Student: The target is a BrnT family toxin from a Planctomycetota bacterium: MRIVWDSEKETANLERHGIDFATAAQVFADPQAVTDYDADHSRDGEDRWTTIGLAGGLLILVRVTWTDRDGDDEMRIISARPADPRDRTIYLQG

The starting design is a 63-residue minibinder: MVREEDLPPELRFLAAVRRRALRKMGPERAGERFYVRGRRDLREWQRAYREAYREVLREVEAQ

The two are predicted to dock like this:
């Protein structure tokens, strides 16, 4: 599984949320990460998923939104932001 | 530790989906959480999650 992203989206995300996508990708190594299907933002032909996990050397809880290509080995990061209280509740419950 | 029944309704739905999906992954993977450690594990989780999502949704809608 390869983690990929658009560099222009990463720059915008860093400016808006203070997190670059290289940092956000660390959540996928968190053994306590929680992954849910993102029904509200999924479209025909593009399923979106949300992963909540620790990044920044385990210092920051982050919500990462990502999609995969149909039948592909790629995970494409779309956005990342610091966890809000709802995200923290999800992470703690599992 | 936040108990499932103490969650707001939206979060209870998602927790139910994850619990159902975890059971589909089998006993040697069934714990409190599923750790995704590579492409095969992620694809298995996604498949189980989608099945669980549809099942839980149908049960809720039948009420």
């Amino acid at each position: 599984m390869r983690i990929v992203w658009d560099s222009e989206k990463e720059t915008a995300n860093l400016e808006r949320h203070g997190i670059d996508f290289a940092t956000a990708a660390q959540v996928f190594a968190d053994p306590q990460a929680v992954t849910d299907y993102d029904a509200d933002h999924s479209r025909d032909g593009e399923d979106r998923w949300t992963t909540i996990g620790l990044a920044g050397g385990l210092l920051i809880l982050v919500r990462v939104t990502w999609t995969d290509r149909d039948g592909d080995d790629e995970m494409r990061i779309i956005s990342a932001r610091p966890a809000d209280p709802r995200d923290r509740t999800i992470y703690l419950q599992g | 530790m936040v108990r499932e029944e103490d969650l707001p309704p939206e979060l209870r739905f998602l927790a139910a989906v994850r619990r159902r999906a975890l059971r589909k992954m089998g006993p040697e993977r069934a714990g409190e959480r599923f750790y995704v450690r590579g492409r095969r594990d992620l694809r298995e989780w996604q498949r189980a999650y989608r099945e669980a999502y549809r099942e839980v949704l149908r049960e809720v809608e039948a009420q």

Where do they meet?

Tutor: The site spans target strands carrying Thr35, Asp36, Tyr37, Trp49 and Trp66, a helix carrying Arg86 and Gln93, and nearby loops. The binder covers it with two helices and their adjoining loops. Every structure and binding outcome here is computed rather than measured.

Student: Call the best design so far the parent. How does E32V, R39Y and Y49L compare with it?

Tutor: It probably falls far short. In the parent, Arg39 pairs with target Asp73, while Tyr49 hydrogen-bonds to target Asp36 and rests against Tyr37 and Trp49. Glu32 has no lasting contact. The swaps remove both polar partnerships, but no reliable pose emerges, and none can be blamed alone.

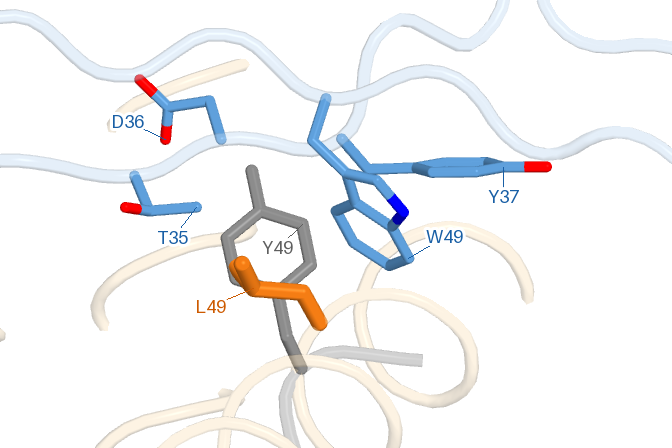
Y49L is shown with the old side chain gray, the new one orange, and target Thr35, Asp36, Tyr37 and Trp49 blue. These views use one predicted model apiece and draw its polar contacts as dashes; the discussion ignores those that don't recur across predictions.

Student: Would skipping R39L mean missing a better binder?

Tutor: Yes, it is predicted to bind better and becomes the parent. Leu39, in the second helix, still touches target Met1 but gives up the salt bridge to Asp73. A compact hydrophobic side chain may suit that methionine better.

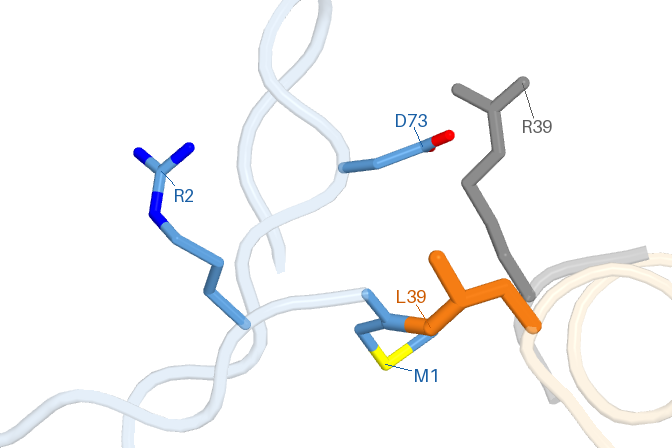
R39L is shown beside target Met1, Arg2 and Asp73.

Student: Is V2T, L14N and Y49W enhancing, neutral or detrimental?

Tutor: Strongly detrimental, by prediction. Binder loop position 2 loses target Gln93, while position 14 only grazes the target either way. The new tryptophan retains Tyr49's packing partners but lacks its hydrogen bond to target Asp36, which may contribute.

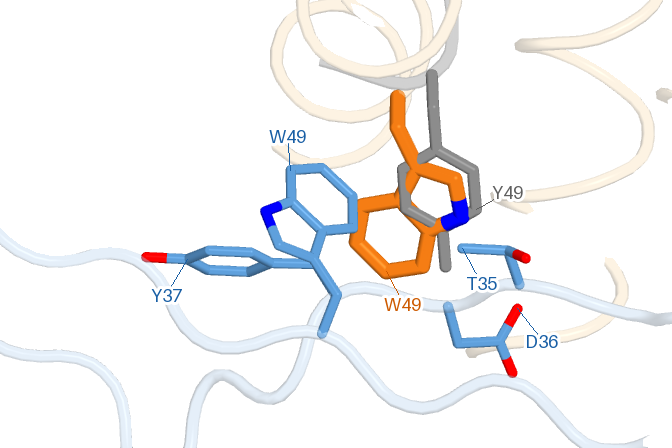
Y49W is shown among target Thr35, Asp36, Tyr37 and Trp49.

Student: Summarise what V36L, L42I and Q46M do to binding.

Tutor: Predicted binding is about unchanged, so the parent stays. Leu36 gains a backbone hydrogen bond to target Pro31, Ile42 adds target Thr35 and Met75, and Met46 packs more widely. However, both Gln46's hydrogen bond and Arg43's salt bridge to target Asp68 disappear. Gains and losses may cancel.

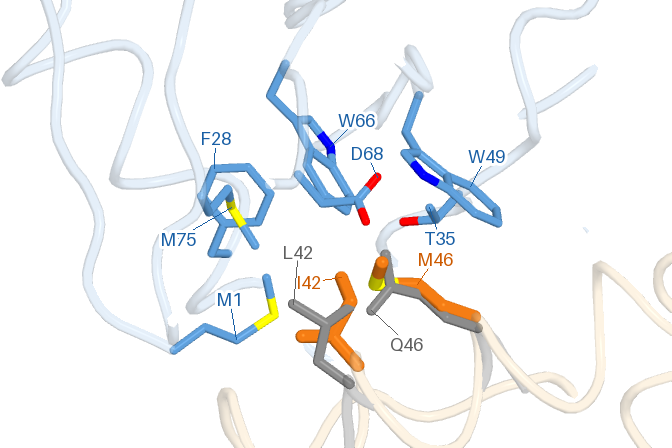
Q46M and L42I are shown near target Met1, Thr35, Trp49, Trp66, Asp68 and Met75.

Student: Judge E10R, L14I and L42F: does binding drop?

Tutor: Yes, sharply in the prediction, with no dependable pose. Glu10 pairs with target Arg86, which arginine would presumably repel. Phenylalanine might also crowd target Trp66, where Leu42 sits. Leu14 makes only glancing contact in the parent.

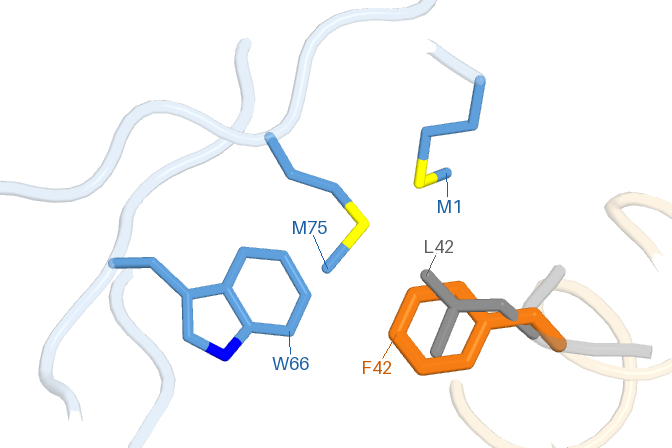
L42F is shown beside target Met1, Trp66 and Met75.

Student: How does E10D, R29Y and Y53W compare with the parent?

Tutor: It probably outperforms it, and all three swaps carry forward. Trp53, in the second helix, lies against target Tyr37 and Ala39, which tyrosine only brushes. Asp10 keeps the salt bridge to target Arg86, and loop position 29 stays unengaged. Binder Leu14 also settles against target Asp36. The larger ring is a plausible contributor, though not isolated.

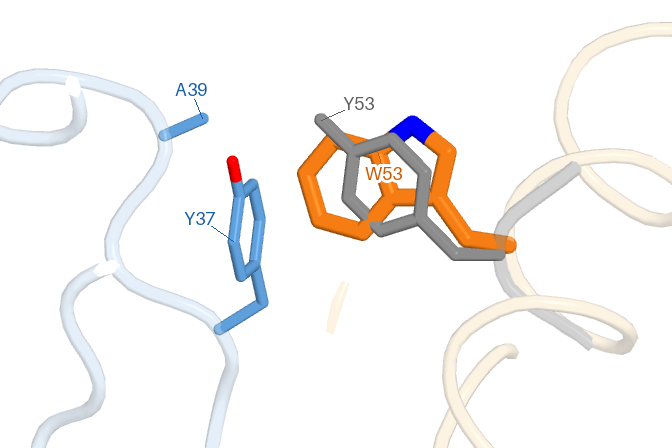
Y53W is shown with target Tyr37 and Ala39.

Student: Would I miss a better binder by skipping R18Y, K24R and Y49L?

Tutor: No, expected binding declines steeply, and the pose is uncertain. Position 24 has no stable contact in the parent, but Arg18 and Tyr49 hold target Asp36 from separate helices. The swaps remove both the charge and the hydroxyl serving that carboxylate.

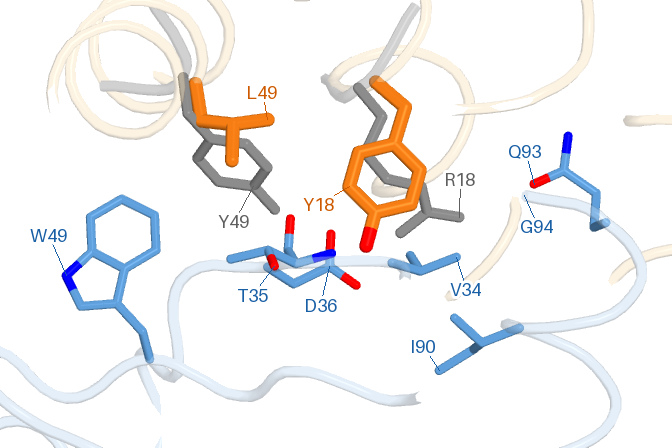
R18Y and Y49L are laid onto the parent's pose near target Val34, Asp36, Trp49 and Gln93.

Student: How would you classify Y35F, L39R and L42P?

Tutor: As severely detrimental to predicted binding, without a trustworthy pose. In the parent, Tyr35 touches target Pro31, Leu39 meets target Met1 and Ile3, and Leu42 meets target Trp66 and Met75. L39R undoes an earlier gain, and proline may distort the second helix.

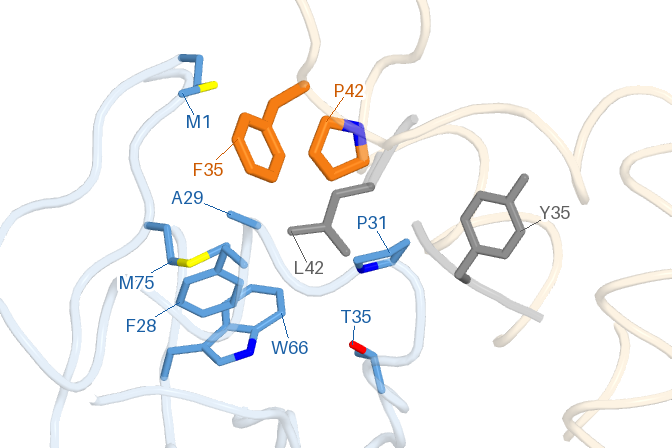
Y35F and L42P are laid onto the parent's pose near target Pro31, Trp66 and Met75.

Student: What is the consequence of R33E?

Tutor: Greatly reduced binding is predicted. Arg33 reaches from the binder's central loop to hydrogen-bond with the target backbone at Gln32 and Tyr91. Glutamate cannot donate those bonds and finds no lasting contact, which likely explains the decline. Leu14 also loses its packing against target Asp36.

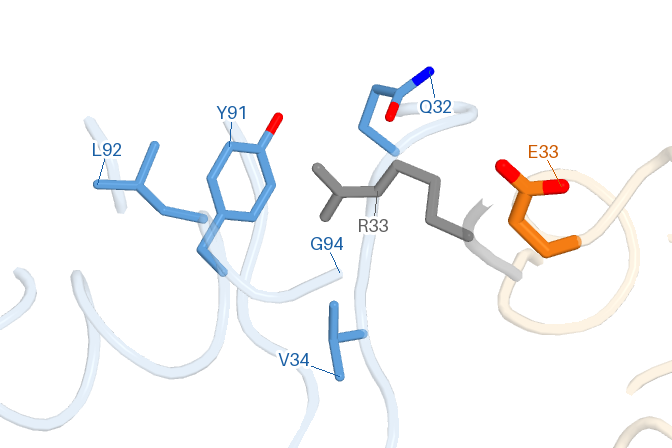
R33E is shown near target Gln32, Tyr91, Leu92 and Gly94.

Student: Does binding drop with W45Y?

Tutor: No, predicted binding climbs, making this the parent. Like tryptophan, Tyr45 sits against target Thr35 and hydrogen-bonds to its backbone. Elsewhere, Tyr35 gains target Asp30, while Gln46 and Arg50 lose packing against target Trp66 and Trp49, respectively. These contacts don't clearly explain the gain.

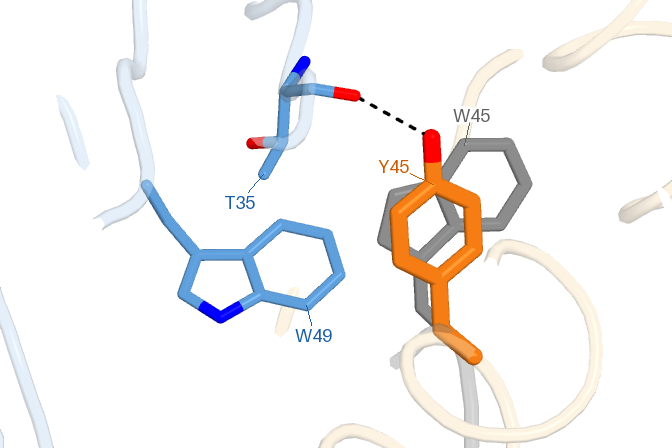
W45Y is shown beside target Thr35 and Trp49.

Student: Evaluate E4A, Y35F and Y49F against the parent.

Tutor: It probably does far worse, and cannot be placed reliably. In the parent, Glu4 merely grazes target Gln93, and Tyr35 covers target Ala29 through Pro31. Phe49 keeps the ring but lacks the hydroxyl for bonding to target Asp36 and Tyr37's backbone. That is a reasonable suspect among the three swaps.

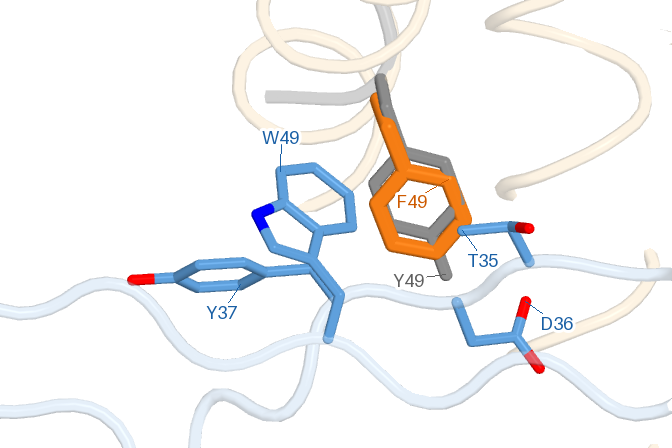
Y49F is shown among target Thr35, Asp36, Tyr37 and Trp49.

Student: Would leaving out R18K, R33Q and V36Y cost me a better binder?

Tutor: No, modelled binding falls heavily, with no convincing pose. Arg18 links target Asp36 and Gly94, while Arg33 links target Gln32 and Tyr91. Lysine and glutamine may not reproduce arginine's reach and multiple hydrogen bonds. Tyrosine also adds bulk where Val36 meets target Met1.

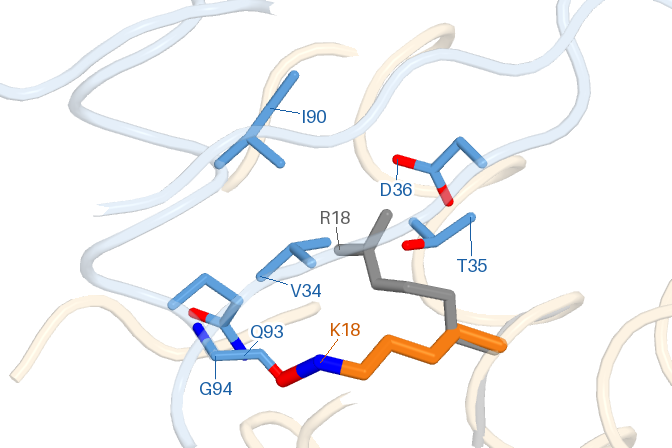
R18K is shown near target Val34, Asp36, Gln93 and Gly94.

Student: Classify M1S, F34V and W53F.

Tutor: Detrimental, according to the prediction. Binder position 1 still skims target Leu92, but Val34 loses a faint contact with target Ala33, and Phe53 loses tryptophan's packing against target Ala39. The smaller side chains may not reach.

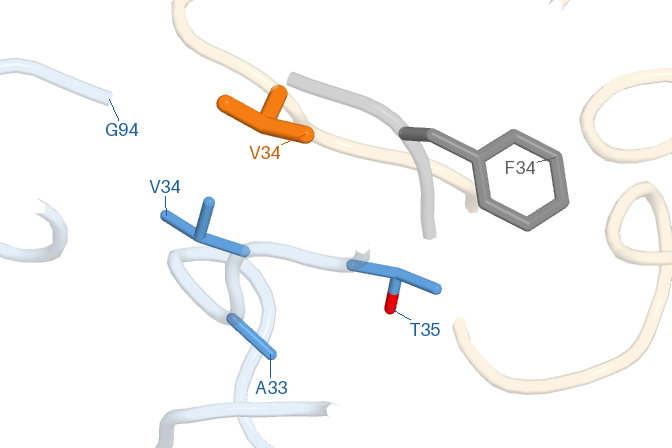
F34V is shown near target Ala33, Val34, Thr35 and Gly94.

Student: Sum up the effect of V2I.

Tutor: Reduced binding is expected. Ile2, near the binder's amino terminus, rests against target Thr89 and Gln93, whereas valine only brushes Gln93. Contact increases, so it leaves the decline unexplained.

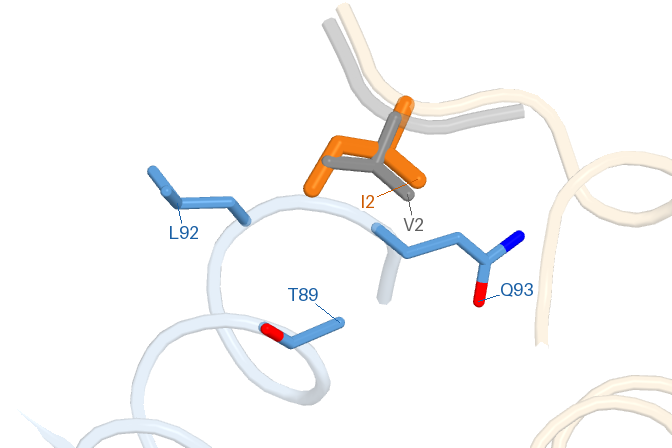
V2I is shown beside target Thr89, Leu92 and Gln93.

Student: Does binding drop with V56L?

Tutor: Yes, it is predicted to drop. Neither side chain at this second-helix position steadily touches the target. Binder Leu39 and Arg50 gain packing while Tyr35 loses target Asp30, giving no clear explanation.

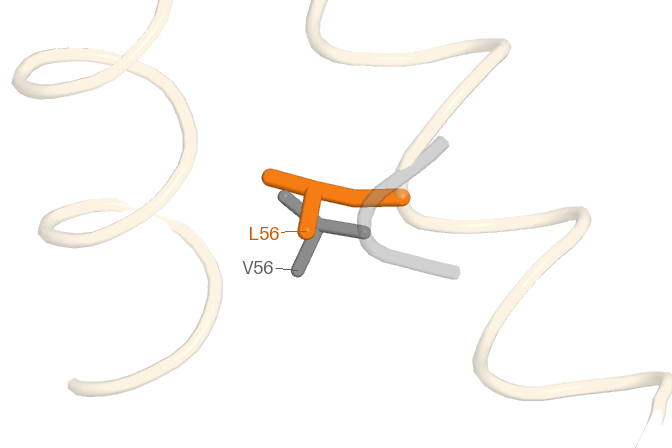
V56L is shown with no target residue close enough to draw.

Student: How does L42P alone compare with the parent?

Tutor: It probably underperforms by a wide margin. Pro42 touches target Met1 instead of Trp66, and Tyr49 loses its hydrogen bond to target Tyr37's backbone. Proline lacks the amide hydrogen a helix uses, so it may unsettle neighbouring contacts too.

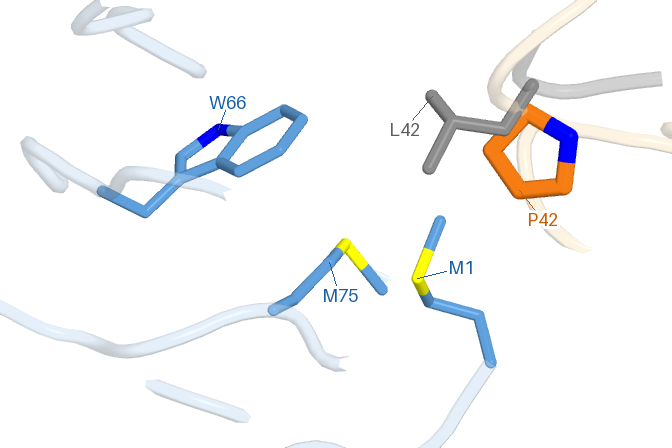
L42P is shown beside target Met1, Trp66 and Met75.

Student: Would passing over Y49E mean missing a better binder?

Tutor: No, predicted binding plunges, leaving no credible pose. Glutamate removes the ring lying against target Tyr37 and Trp49 and puts a negative charge where the hydroxyl bonds to target Asp36. Lost packing and repulsion could both contribute.

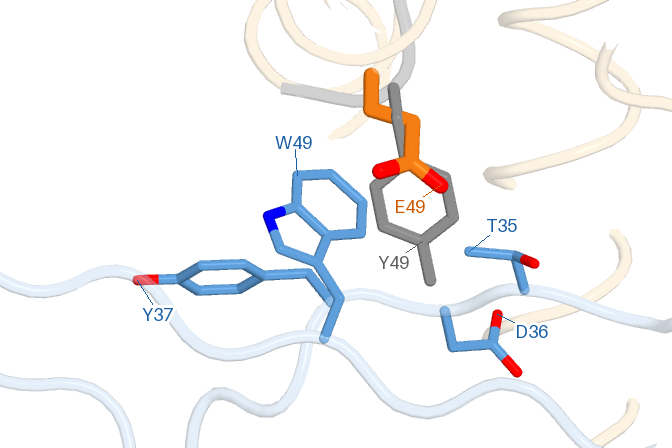
Y49E is laid onto the parent's pose among target Thr35, Asp36, Tyr37 and Trp49.

Student: Is Y35F, L39R and Y49K enhancing, neutral or detrimental?

Tutor: Highly detrimental in the model, with the pose unresolved. Lysine could in principle pair with target Asp36, but lacks Tyr49's flat packing surface. The design also alters the ring beside target Pro31 and surrenders Leu39 beside target Met1, so the causes remain entangled.

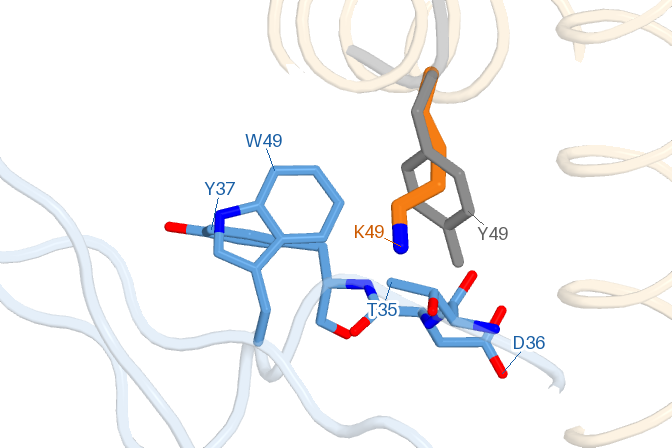
Y49K is laid onto the parent's pose among target Thr35, Asp36, Tyr37 and Trp49.

Student: Summarise the effect of Y35A, D41E and E44A.

Tutor: Enhanced binding is predicted, and all three swaps are kept. Ala35, in the loop, retains target Pro31 but lets go of Ala29 and Asp30. Second-helix positions 41 and 44 make no lasting contact before or after. The contacts don't explain the gain, though glutamate and alanine generally favor helices and might steady this one.

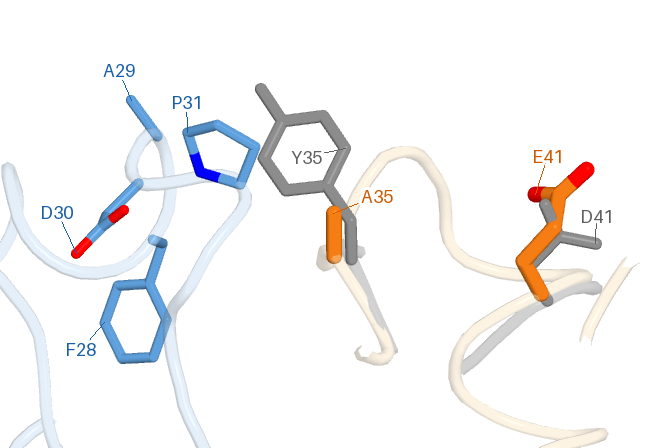
Y35A and D41E are shown with target Phe28, Ala29, Asp30 and Pro31.

Student: Which design comes out best overall?

Tutor: That one, carrying E10D, R29Y, Y35A, R39L, D41E, E44A, W45Y and Y53W. It is predicted to bind far better than the start, with a confidently modelled interface. Its sequence is: MVREEDLPPDLRFLAAVRRRALRKMGPEYAGERFAVRGLRELRAYQRAYREAWREVLREVEAQ

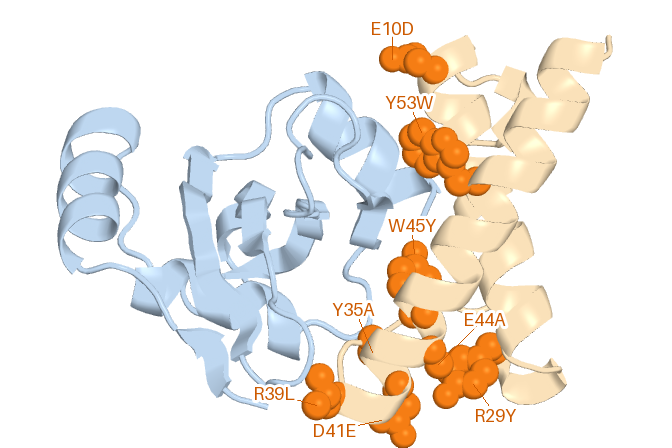
The final complex is shown with the target pale blue, the binder pale orange, and side chains that differ from the start as orange spheres.

Student: What does this target want from a binder?

Tutor: The predictions favor surrounding target Asp36 with Arg18's positive charge and Tyr49's hydroxyl-bearing ring, while Arg33 donates hydrogen bonds to the target backbone. Every design replacing one of these fares far worse, although Arg18 is never swapped alone.

Along the second helix, they favor leucine at 39, an aliphatic side chain at 42 against target Trp66, and tyrosine at 45 against target Thr35. With less certainty, because the swaps come in groups, they favor tryptophan at 53 near target Tyr37 and Ala39, and an acid at 10 facing target Arg86. Binder position 35 needs no ring.

They argue against proline at binder position 42, negative charge at 33 or 49, and enlarging Val2 to isoleucine or Val56 to leucine.